Target, chorismate mutase from Actinomycetes: MPSVRAVRGATTVAEDTPRHIAAATRALVAELLVRNGLEREAVISLLFTCSPDLTSDTPALALREEGWEVPALCAADTAWAGAPGRTVRVLAHVTSFGPLAPVYLGDSAPTRPAQSPA

Starting binder, an antibody Fv: VH: QVQLQQSGPRLVRPSQTLSLTCAISGDSIPDYYYFWSWIRQSPSRGLEWLGRTLLQSSWNDDYAVSVKSRITVNPDTSRNQFTLQLNSVTPEDTALYYCARLVLFKGSLGFFFDYWGQGTLVTVSS VL: QSALTQPASVSGSPGQSITISCTGTSSDVRIISYASWYQQHPDKAPKVLLYEVSKRPSGVSSRFSGSKSGNTASLTISGLQAEDQADYHCSSFARNNIYVFGGGTKLTVL

Here is the predicted structure of the unmutated complex.
């Protein structure tokens, strides 16, 4: 039986414009599904976050233009020292039979969690 | 209506760098729906995807594990082209090289290469 | 050892239907739902026939159809014609960010 699992992803966005946010979001979600072998019917929900410097649009609307109905919400990232800018993140809840791998595009992989300035 | 035109050398010596260029022309859709890829074909390995880039961005590149240490795919938005650079070639890199457009997300989830260049047979020998 | 296994060759007579299979390994290609199929004539670049298992791009004949069962995708060519003689390649994603192709199937029209 498949079980509910979560998988994360992120991408950088070249500019704070609706077009760049939408393109980055579509690429991120497509890669997240395909690289993990997930059909879109397996997706329960998508939670996006945006870094504070992305203010021109919301990732949740990008998928509506493609005709895919999926529950999605976008929240602001927590602001903290060292947080990368121009980043869209996603947490997907899916049904899956096996382990899932995160997907990071545009040098968005976490290499260093928050740490205090020196 | 989109056309991909390849150029580059047909003979490369071992240990040198293979460089190929793919020029894009014709009716184009904004490239945020597409990745631009290189694929090669040989009798022993068949079709082999090598890597991809976004034309409008250099930070969404990805490469096949088998060549990842030696390959770069570079966009050139100003000339509407992208290039393959494969370092330290050996005779095993002899193949017919194609550039191709990868469709990721357009109304449905699907990954496929809809436009291909004409192919460039590259021989690696002394 | 491709992650996608295809028969090396198939044959059929004009007017018949033939099917070409593409089977993923369980460890690297877990869902064949994103399988695509390409036709390649001699000395030509591949041309996409199907994506997402069964969807046809504009301009591809309805004689080409696709299906999947388990971890196997299938391409069916109905009403076989002489110009269908070509190599046929399947492709999908493997885990670890690798877009993979099957070994290819040579179709001979008798």
């Amino acid at each position: 039986m498949p079980s509910v699992r979560a998988v994360r992803g992120a991408t950088t966005v070249a500019e704070d414009t609706p077009r760049h946010i939408a393109a980055a979001t579509r690429a991120l979600v497509a890669e997240l599904l395909v690289r993990n072998g997930l059909e879109r019917e397996a997706v329960i929900s998508l939670l996006f976050t945006c870094s504070p410097d992305l203010t021109s649009d919301t990732p949740a609307l990008a998928l509506r233009e493609e005709g895919w109905e999926v529950p999605a919400l976008c929240a602001a990232d927590t602001a903290w020292a060292g947080a990368p800018g121009r980043t869209v993140r996603v947490l997907a809840h899916v049904t899956s039979f096996g382990p899932l791998a995160p997907v990071y595009l545009g040098d968005s992989a976490p290499t260093r969690p928050a740490q205090s300035p020196a | 209506q989109v056309q991909l035109q390849q150029s580059g050398p047909r003979l490369v010596r071992p240990s040198q760098t293979l460089s190929l260029t793919c020029a894009i022309s014709g009716d184009s859709i904004p490239d945020y729906y597409y990745f631009w890829s290189w694929i090669r074909q040989s009798p022993s390995r068949g079709l082999e995807w090598l890597g991809r880039t976004l034309l409008q961005s250099s930070w969404n590149d990805d490469y096949a594990v088998s060549v990842k240490s030696r390959i770069t795919v570079n966009p050139d938005t100003s000339r509407n082209q992208f290039t393959l650079q494969l370092n330290s070639v050996t005779p095993e890199d002899t193949a017919l090289y194609y550039c191709a457009r990868l469709v990721l997300f357009k109304g449905s989830l699907g990954f496929f290469f809809d436009y291909w260049g004409q192919g460039t047979l590259v021989t690696v020998s002394s | 050892q491709s992650a996608l296994t295809q028969p090396a060759s198939v044959s059929g007579s004009p007017g018949q239907s033939i099917t070409i299979s593409c089977t993923g390994t369980s460890s690297d290609v877990r869902i064949i739902s994103y399988a695509s199929w390409y036709q390649q004539h001699p000395d030509k670049a591949p041309k996409v026939l199907l994506y997402e298992v069964s969807k046809r791009p504009s301009g591809v004949s309805s004689r080409f159809s696709g299906s999947k069962s388990g971890n196997t995708a299938s391409l069916t060519i109905s009403g076989l014609q002489a110009e269908d003689q070509a190599d046929y390649h399947c492709s999908s994603f493997a885990r670890n960010n690798i877009y993979v192709f099957g070994g290819g199937t040579k179709l001979t029209v008798l």

The site centres on the target helix carrying Ala27, Ala30, Glu31, Val34 and Arg35, and extends to Glu39, Arg40, Glu66 and the segment around Leu105 and Gly106. Binder residues are marked VH or VL, unmarked residues are the target's, and numbering is sequential along each chain. All structures and outcomes are computed, and none is confirmed by experiment. Each round modifies the incumbent, the best design so far.

Round 1. For the VL Asn97→Tyr variant, predicted affinity holds about steady. Both side chains rest against Arg35 from CDR-L3. The pose shifts, with VH Phe105 gaining Val29 while other contacts lapse, including the hydrogen bond from VH Asn60 to the Gly106 backbone. The starting design remains the incumbent.

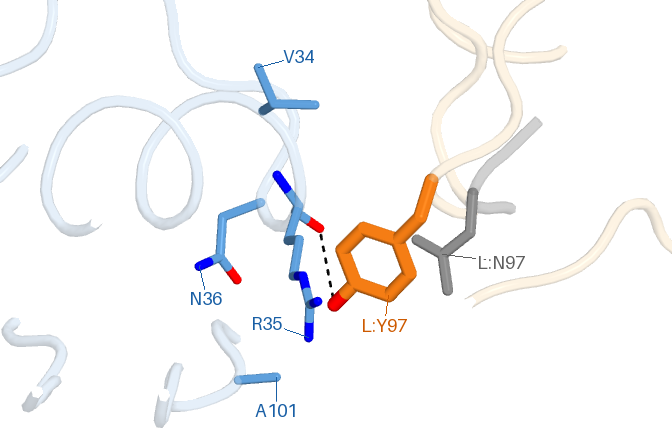
VL Asn97→Tyr near Arg35, with the old binder overlaid on the new pose: old side chain gray, new orange, target residues blue. Throughout, dashed lines are the polar contacts of just the one model drawn; the discussion ignores those that don't recur across predictions.

Round 2. VH Leu104→Ile is predicted to bind about as strongly as the incumbent and is not kept. Either isomer meets Ala27 from CDR-H3, suggesting that this small hydrophobic contact tolerates different branching.

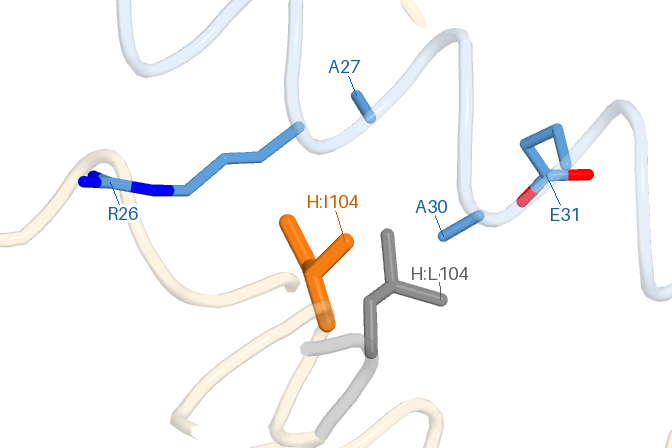
VH Leu104→Ile near Ala27 and Ala30.

Round 3. Variant VL Phe93→His, computed outcome: likely on par with the incumbent. The smaller, more polar ring still covers Val34, although VH Trp59 and VH Asn60 lose contacts with Gly106. Phenylalanine stays.

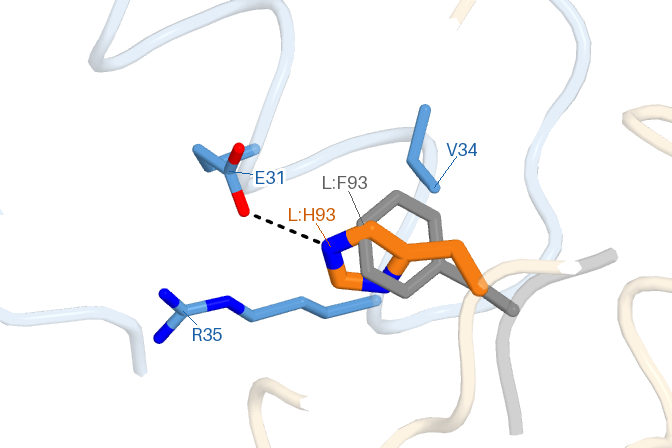
VL Phe93→His near Glu31, Val34 and Arg35.

Round 4. Swap in VH Phe105→Lys/VL Ile31→Leu and the design ends up a stronger predicted binder. VL Ile31 has no stable partner, whereas leucine lies against Val34, Gly37 and Leu38, a patch suited to an aliphatic side chain. VH 105 trades its contact with Ala30 for a hydrogen bond to Arg26, made through its own backbone. The pose shifts, and VH Leu104 adds Arg26 and Ala30. Neither substitution can be credited alone, and both carry forward.

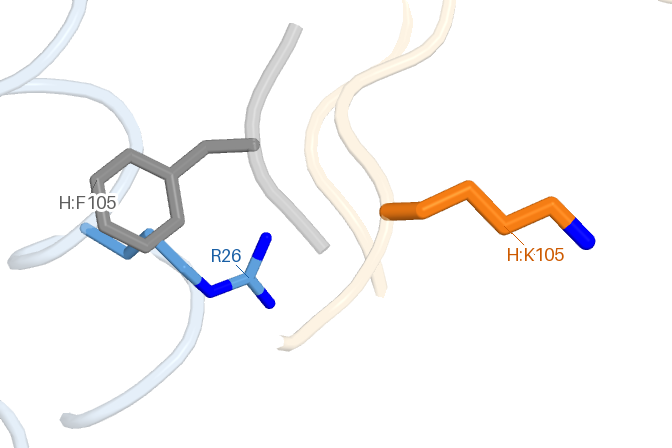
VH Phe105→Lys near Arg26, with the old binder overlaid on the new pose.

Round 5. VH Phe35→Tyr/VH Phe111→Trp has a roughly neutral influence on modelled binding. Both rings keep touching Glu31 and now hydrogen-bond to it, and the tyrosine also bonds to Arg35. However, VH 111 leaves Ala30, and VH Asp31 loses its salt bridge to Arg19. Gains and losses may cancel, and the incumbent stands.

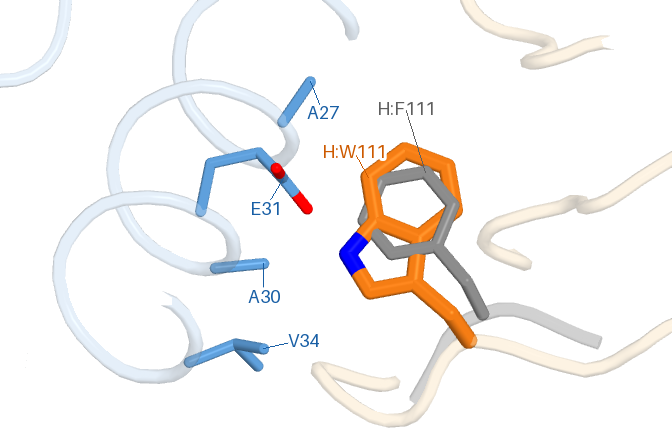
VH Phe111→Trp near Ala30, Glu31 and Val34.

Round 6. With VH Phe111→Arg installed, the binder is predicted to be inferior. Arginine forms a salt bridge with Glu31 but gives up Ala30, and VH Leu109 loses Trp68. The charge pair apparently does not repay the loss of an aromatic face against the helix, so it is dropped.

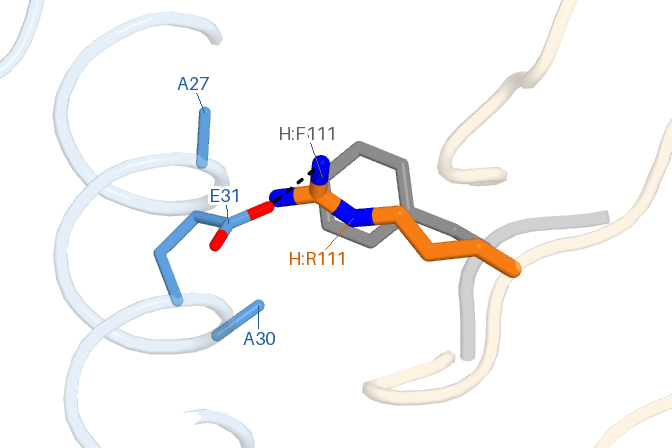
VH Phe111→Arg near Ala27, Ala30 and Glu31.

Round 7. For the VH Ser108→Tyr variant, predicted affinity declines sharply. Serine only grazes Arg26 and Glu66, and tyrosine does no more at Ala30 and Arg40. The VH Gly107 backbone gains a hydrogen bond to Arg40, while VH Leu109 loses Trp68. The bulky ring may disturb CDR-H3, though these changes hardly explain so large a drop. Serine stays.

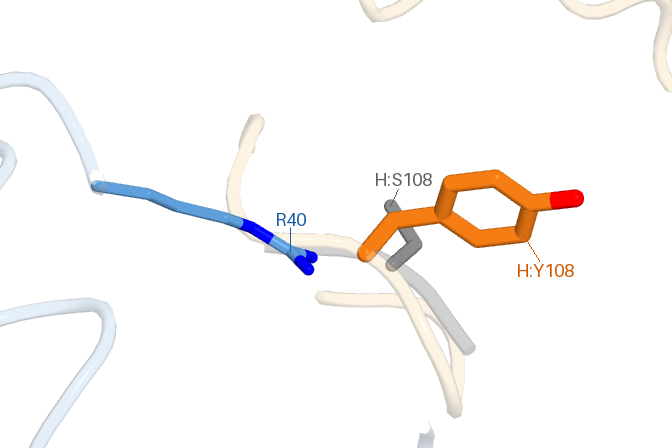
VH Ser108→Tyr near Arg40.

Round 8. VH Arg52→Tyr/VH Gly107→Tyr/VL Arg95→Tyr is predicted to bind far less strongly than the incumbent and is discarded. Beforehand, VH Arg52 pairs with Glu31, the VH Gly107 backbone bonds to Glu66, and VL Arg95 bonds to the Asn36 backbone. The variant cannot be placed reliably on the target, so its contacts are unknown. Losing the salt bridge or crowding the glycine position could each contribute.

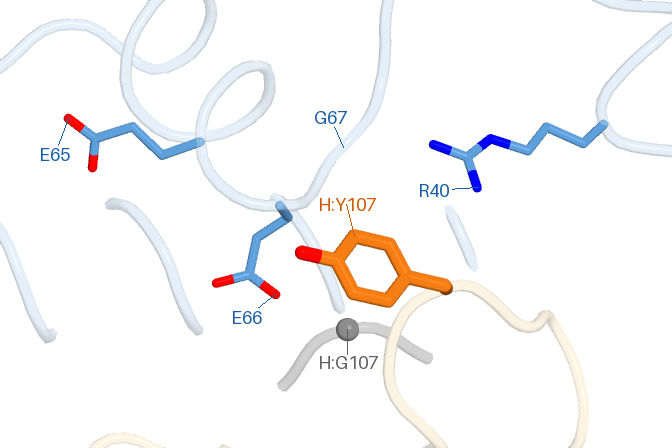
VH Gly107→Tyr near Arg40, Glu65 and Glu66.

Round 9. Variant VH Asp31→Tyr/VH Asn60→Tyr/VL Glu52→Asp, computed outcome: likely looser than the incumbent. VH 31 loses its salt bridge to Arg19, and VL 52 its marginal contact with Arg40. VH Tyr60 packs broadly and bonds to Glu31 and Arg35, but abandons asparagine's hydrogen bonds to the Tyr104 and Gly106 backbones. The original polar contacts may be worth more than the added surface, and nothing is kept.

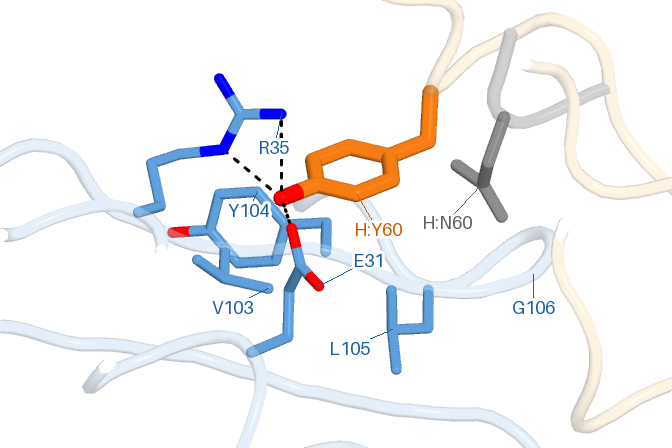
VH Asn60→Tyr near Glu31, Arg35 and Val103 through Gly106.

Round 10. Swap in VH Phe111→Trp/VL Leu31→Gly/VL Arg95→Gly and the design is expected to bind much like the incumbent, which stays. The glycines surrender the Val34 patch and the bond to the Asn36 backbone. In a shifted pose, tryptophan trades Ala30 for Ala27 and hydrogen-bonds to Glu31, possibly offsetting those losses.

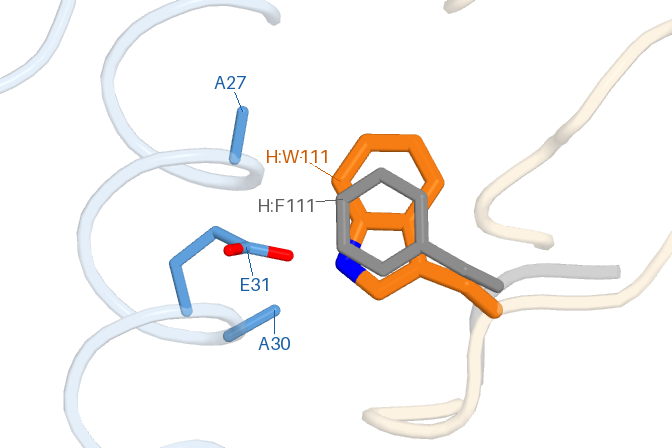
VH Phe111→Trp near Ala27, Ala30 and Glu31.

Round 11. VL Leu31→Gly/VL Ser33→Asp/VL Arg95→Gly disfavors modelled binding and is set aside. The glycines shed the same contacts as before, and VL Tyr34 loses its bond to the Leu38 backbone. Aspartate replaces serine's hydrogen bond to Glu39 with a nearby like charge. Repulsion is a plausible cause, but this variant also lacks the tryptophan of round 10.

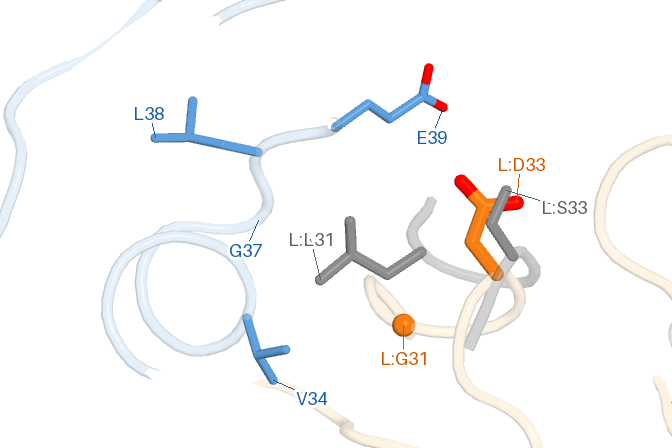
VL Ser33→Asp/VL Leu31→Gly near Val34, Gly37, Leu38 and Glu39.

Round 12. With VH Leu54→Glu/VH Gln56→Arg/VH Phe111→Trp installed, the binder is predicted to be superior. Where leucine only brushes Gly106, VH Glu54 bonds to its backbone and lies against Leu105. VH Ser57 gains a bond to the same backbone. VH 56, previously without a stable partner, skims Thr12, Ala14 and Gly106, and VH Trp111 again meets Ala27 and bonds to Glu31. Earlier tryptophan combinations are neutral, which hints at a contribution from CDR-H2 without isolating it. All three substitutions carry forward.

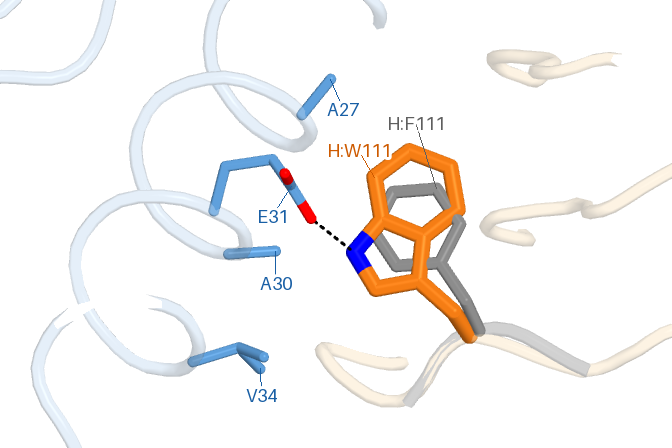
VH Phe111→Trp near Ala27, Glu31 and Val34.

Round 13. For the VH Phe35→Tyr/VH Glu54→Asp/VL Leu31→Gly variant, predicted affinity declines. Aspartate, one methylene shorter, seems unable to reach Leu105 and Gly106, and VH Ser57 loses its bond there too. VH 35 loosens from Glu31 and Leu105, as does VL 31 from Val34 and Gly37. The cost may be shared among them, and the incumbent stands.

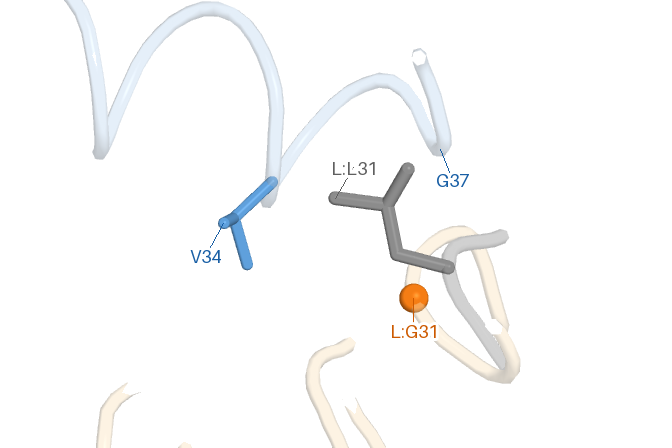
VL Leu31→Gly near Val34 and Gly37, with the old binder overlaid on the new pose.

Round 14. VH Tyr33→Leu/VH Arg56→His/VL Phe93→Arg is predicted to bind less strongly than the incumbent and is not kept. Tyrosine spans Ala24, Ala27 and Leu105, while leucine merely grazes Arg26. Histidine finds no lasting partner. VL Arg93 keeps Val34 and pairs with Glu31, but brings positive charge close to Arg35. The pose shifts, breaking the Arg19 salt bridge and the bonds from VH Glu54 and VH Ser57 to Gly106.

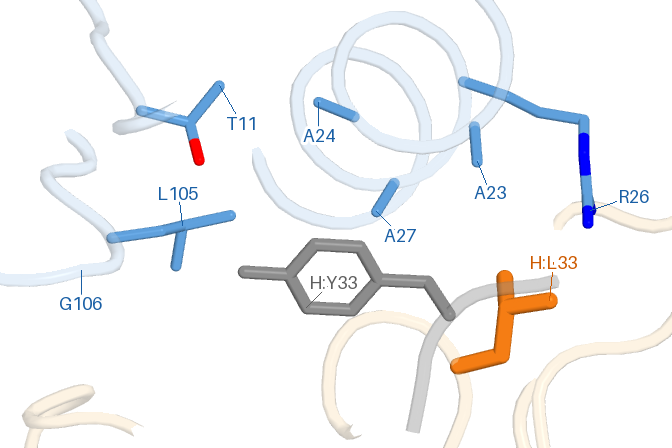
VH Tyr33→Leu near Ala24, Arg26, Ala27 and Leu105.

Round 15. Variant VH Trp59→Arg, computed outcome: likely tighter than the incumbent. Tryptophan leans on Arg112 and Pro113, whereas arginine lies against Ala109 and hydrogen-bonds to its backbone. A long, flexible donor appears to suit this loop better than a rigid ring. The gain belongs to this lone substitution, which carries forward.

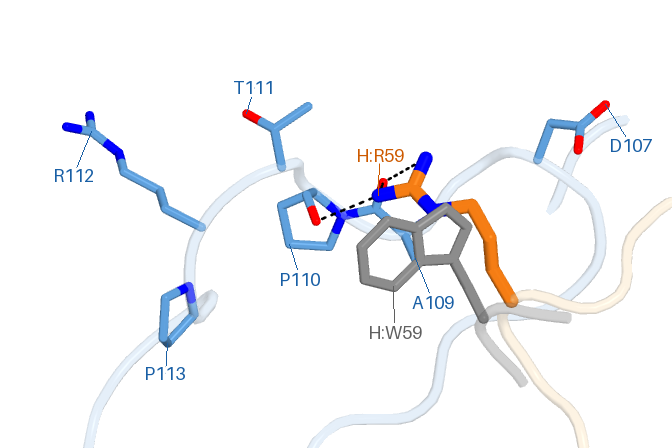
VH Trp59→Arg near Ala109, Arg112 and Pro113.

Round 16. Swap in VH Tyr33→Arg/VL Ser33→Arg and the design ends up a far weaker predicted binder. VL 33 turns its hydrogen bond with Glu39 into a salt bridge, but VH 33 exchanges Ala24, Ala27 and Leu105 for Ala23. VH Asp31 also loses its links to Arg19 and Arg26. As in round 14, removing the tyrosine from its hydrophobic patch is a likely cause, though it is not tested alone. Neither substitution is kept.

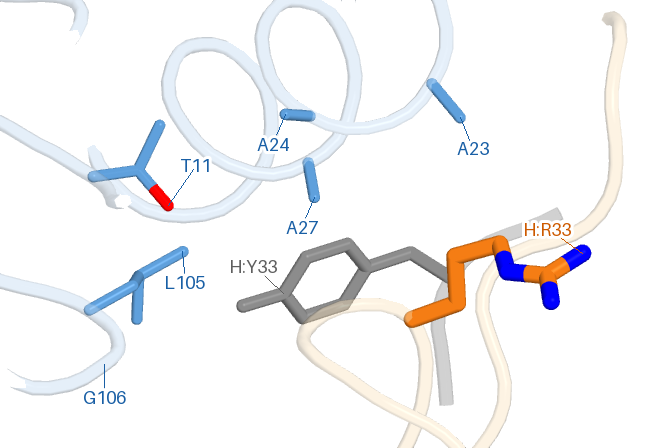
VH Tyr33→Arg near Ala23, Ala24, Ala27 and Leu105.

The best design is that of round 15, carrying VH Leu54→Glu/VH Gln56→Arg/VH Trp59→Arg/VH Phe105→Lys/VH Phe111→Trp/VL Ile31→Leu. It is predicted to bind far better than the start, with a confidently modelled interface.

Final sequence: VH: QVQLQQSGPRLVRPSQTLSLTCAISGDSIPDYYYFWSWIRQSPSRGLEWLGRTELRSSRNDDYAVSVKSRITVNPDTSRNQFTLQLNSVTPEDTALYYCARLVLKKGSLGWFFDYWGQGTLVTVSS VL: QSALTQPASVSGSPGQSITISCTGTSSDVRLISYASWYQQHPDKAPKVLLYEVSKRPSGVSSRFSGSKSGNTASLTISGLQAEDQADYHCSSFARNNIYVFGGGTKLTVL

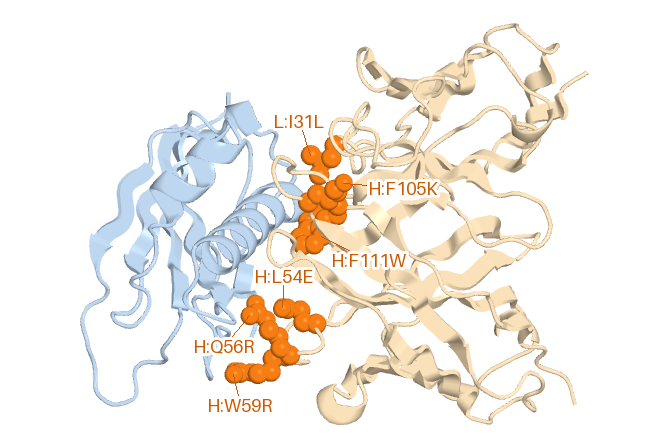
The final complex, with the target pale blue, the binder pale orange and side chains that differ from the start as orange spheres.

Against this target, the predictions favor hydrophobic cover along the central helix. That means tyrosine at VH 33 bridging Ala24 and Ala27 to Leu105, leucine or isoleucine at VH 104, and an aromatic ring at VH 111, where tryptophan also bonds to Glu31. Val34 is covered by VL Leu31, VL Tyr34 and a ring at VL 93.

Around that core, they favor polar side chains that reach the target backbone: VH Glu54 and VH Asn60 at Gly106, VH Arg59 at Ala109 and, in the final model, VH Arg56 at Thr12. The favored design also keeps salt bridges from VH Asp31 to Arg19, VH Arg52 to Glu31 and VH Asp62 to Arg35, along with small residues at VH 107 and VH 108 and serine at VL 33 facing Glu39.

The clearest things to avoid are tyrosine at VH 108 and arginine at VH 111, each predicted to weaken binding alone. Combined substitutions also argue against removing VH Tyr33, shortening VH Glu54 or placing an acid beside Glu39. In these predictions, a new salt bridge does not make up for lost aromatic packing on the helix.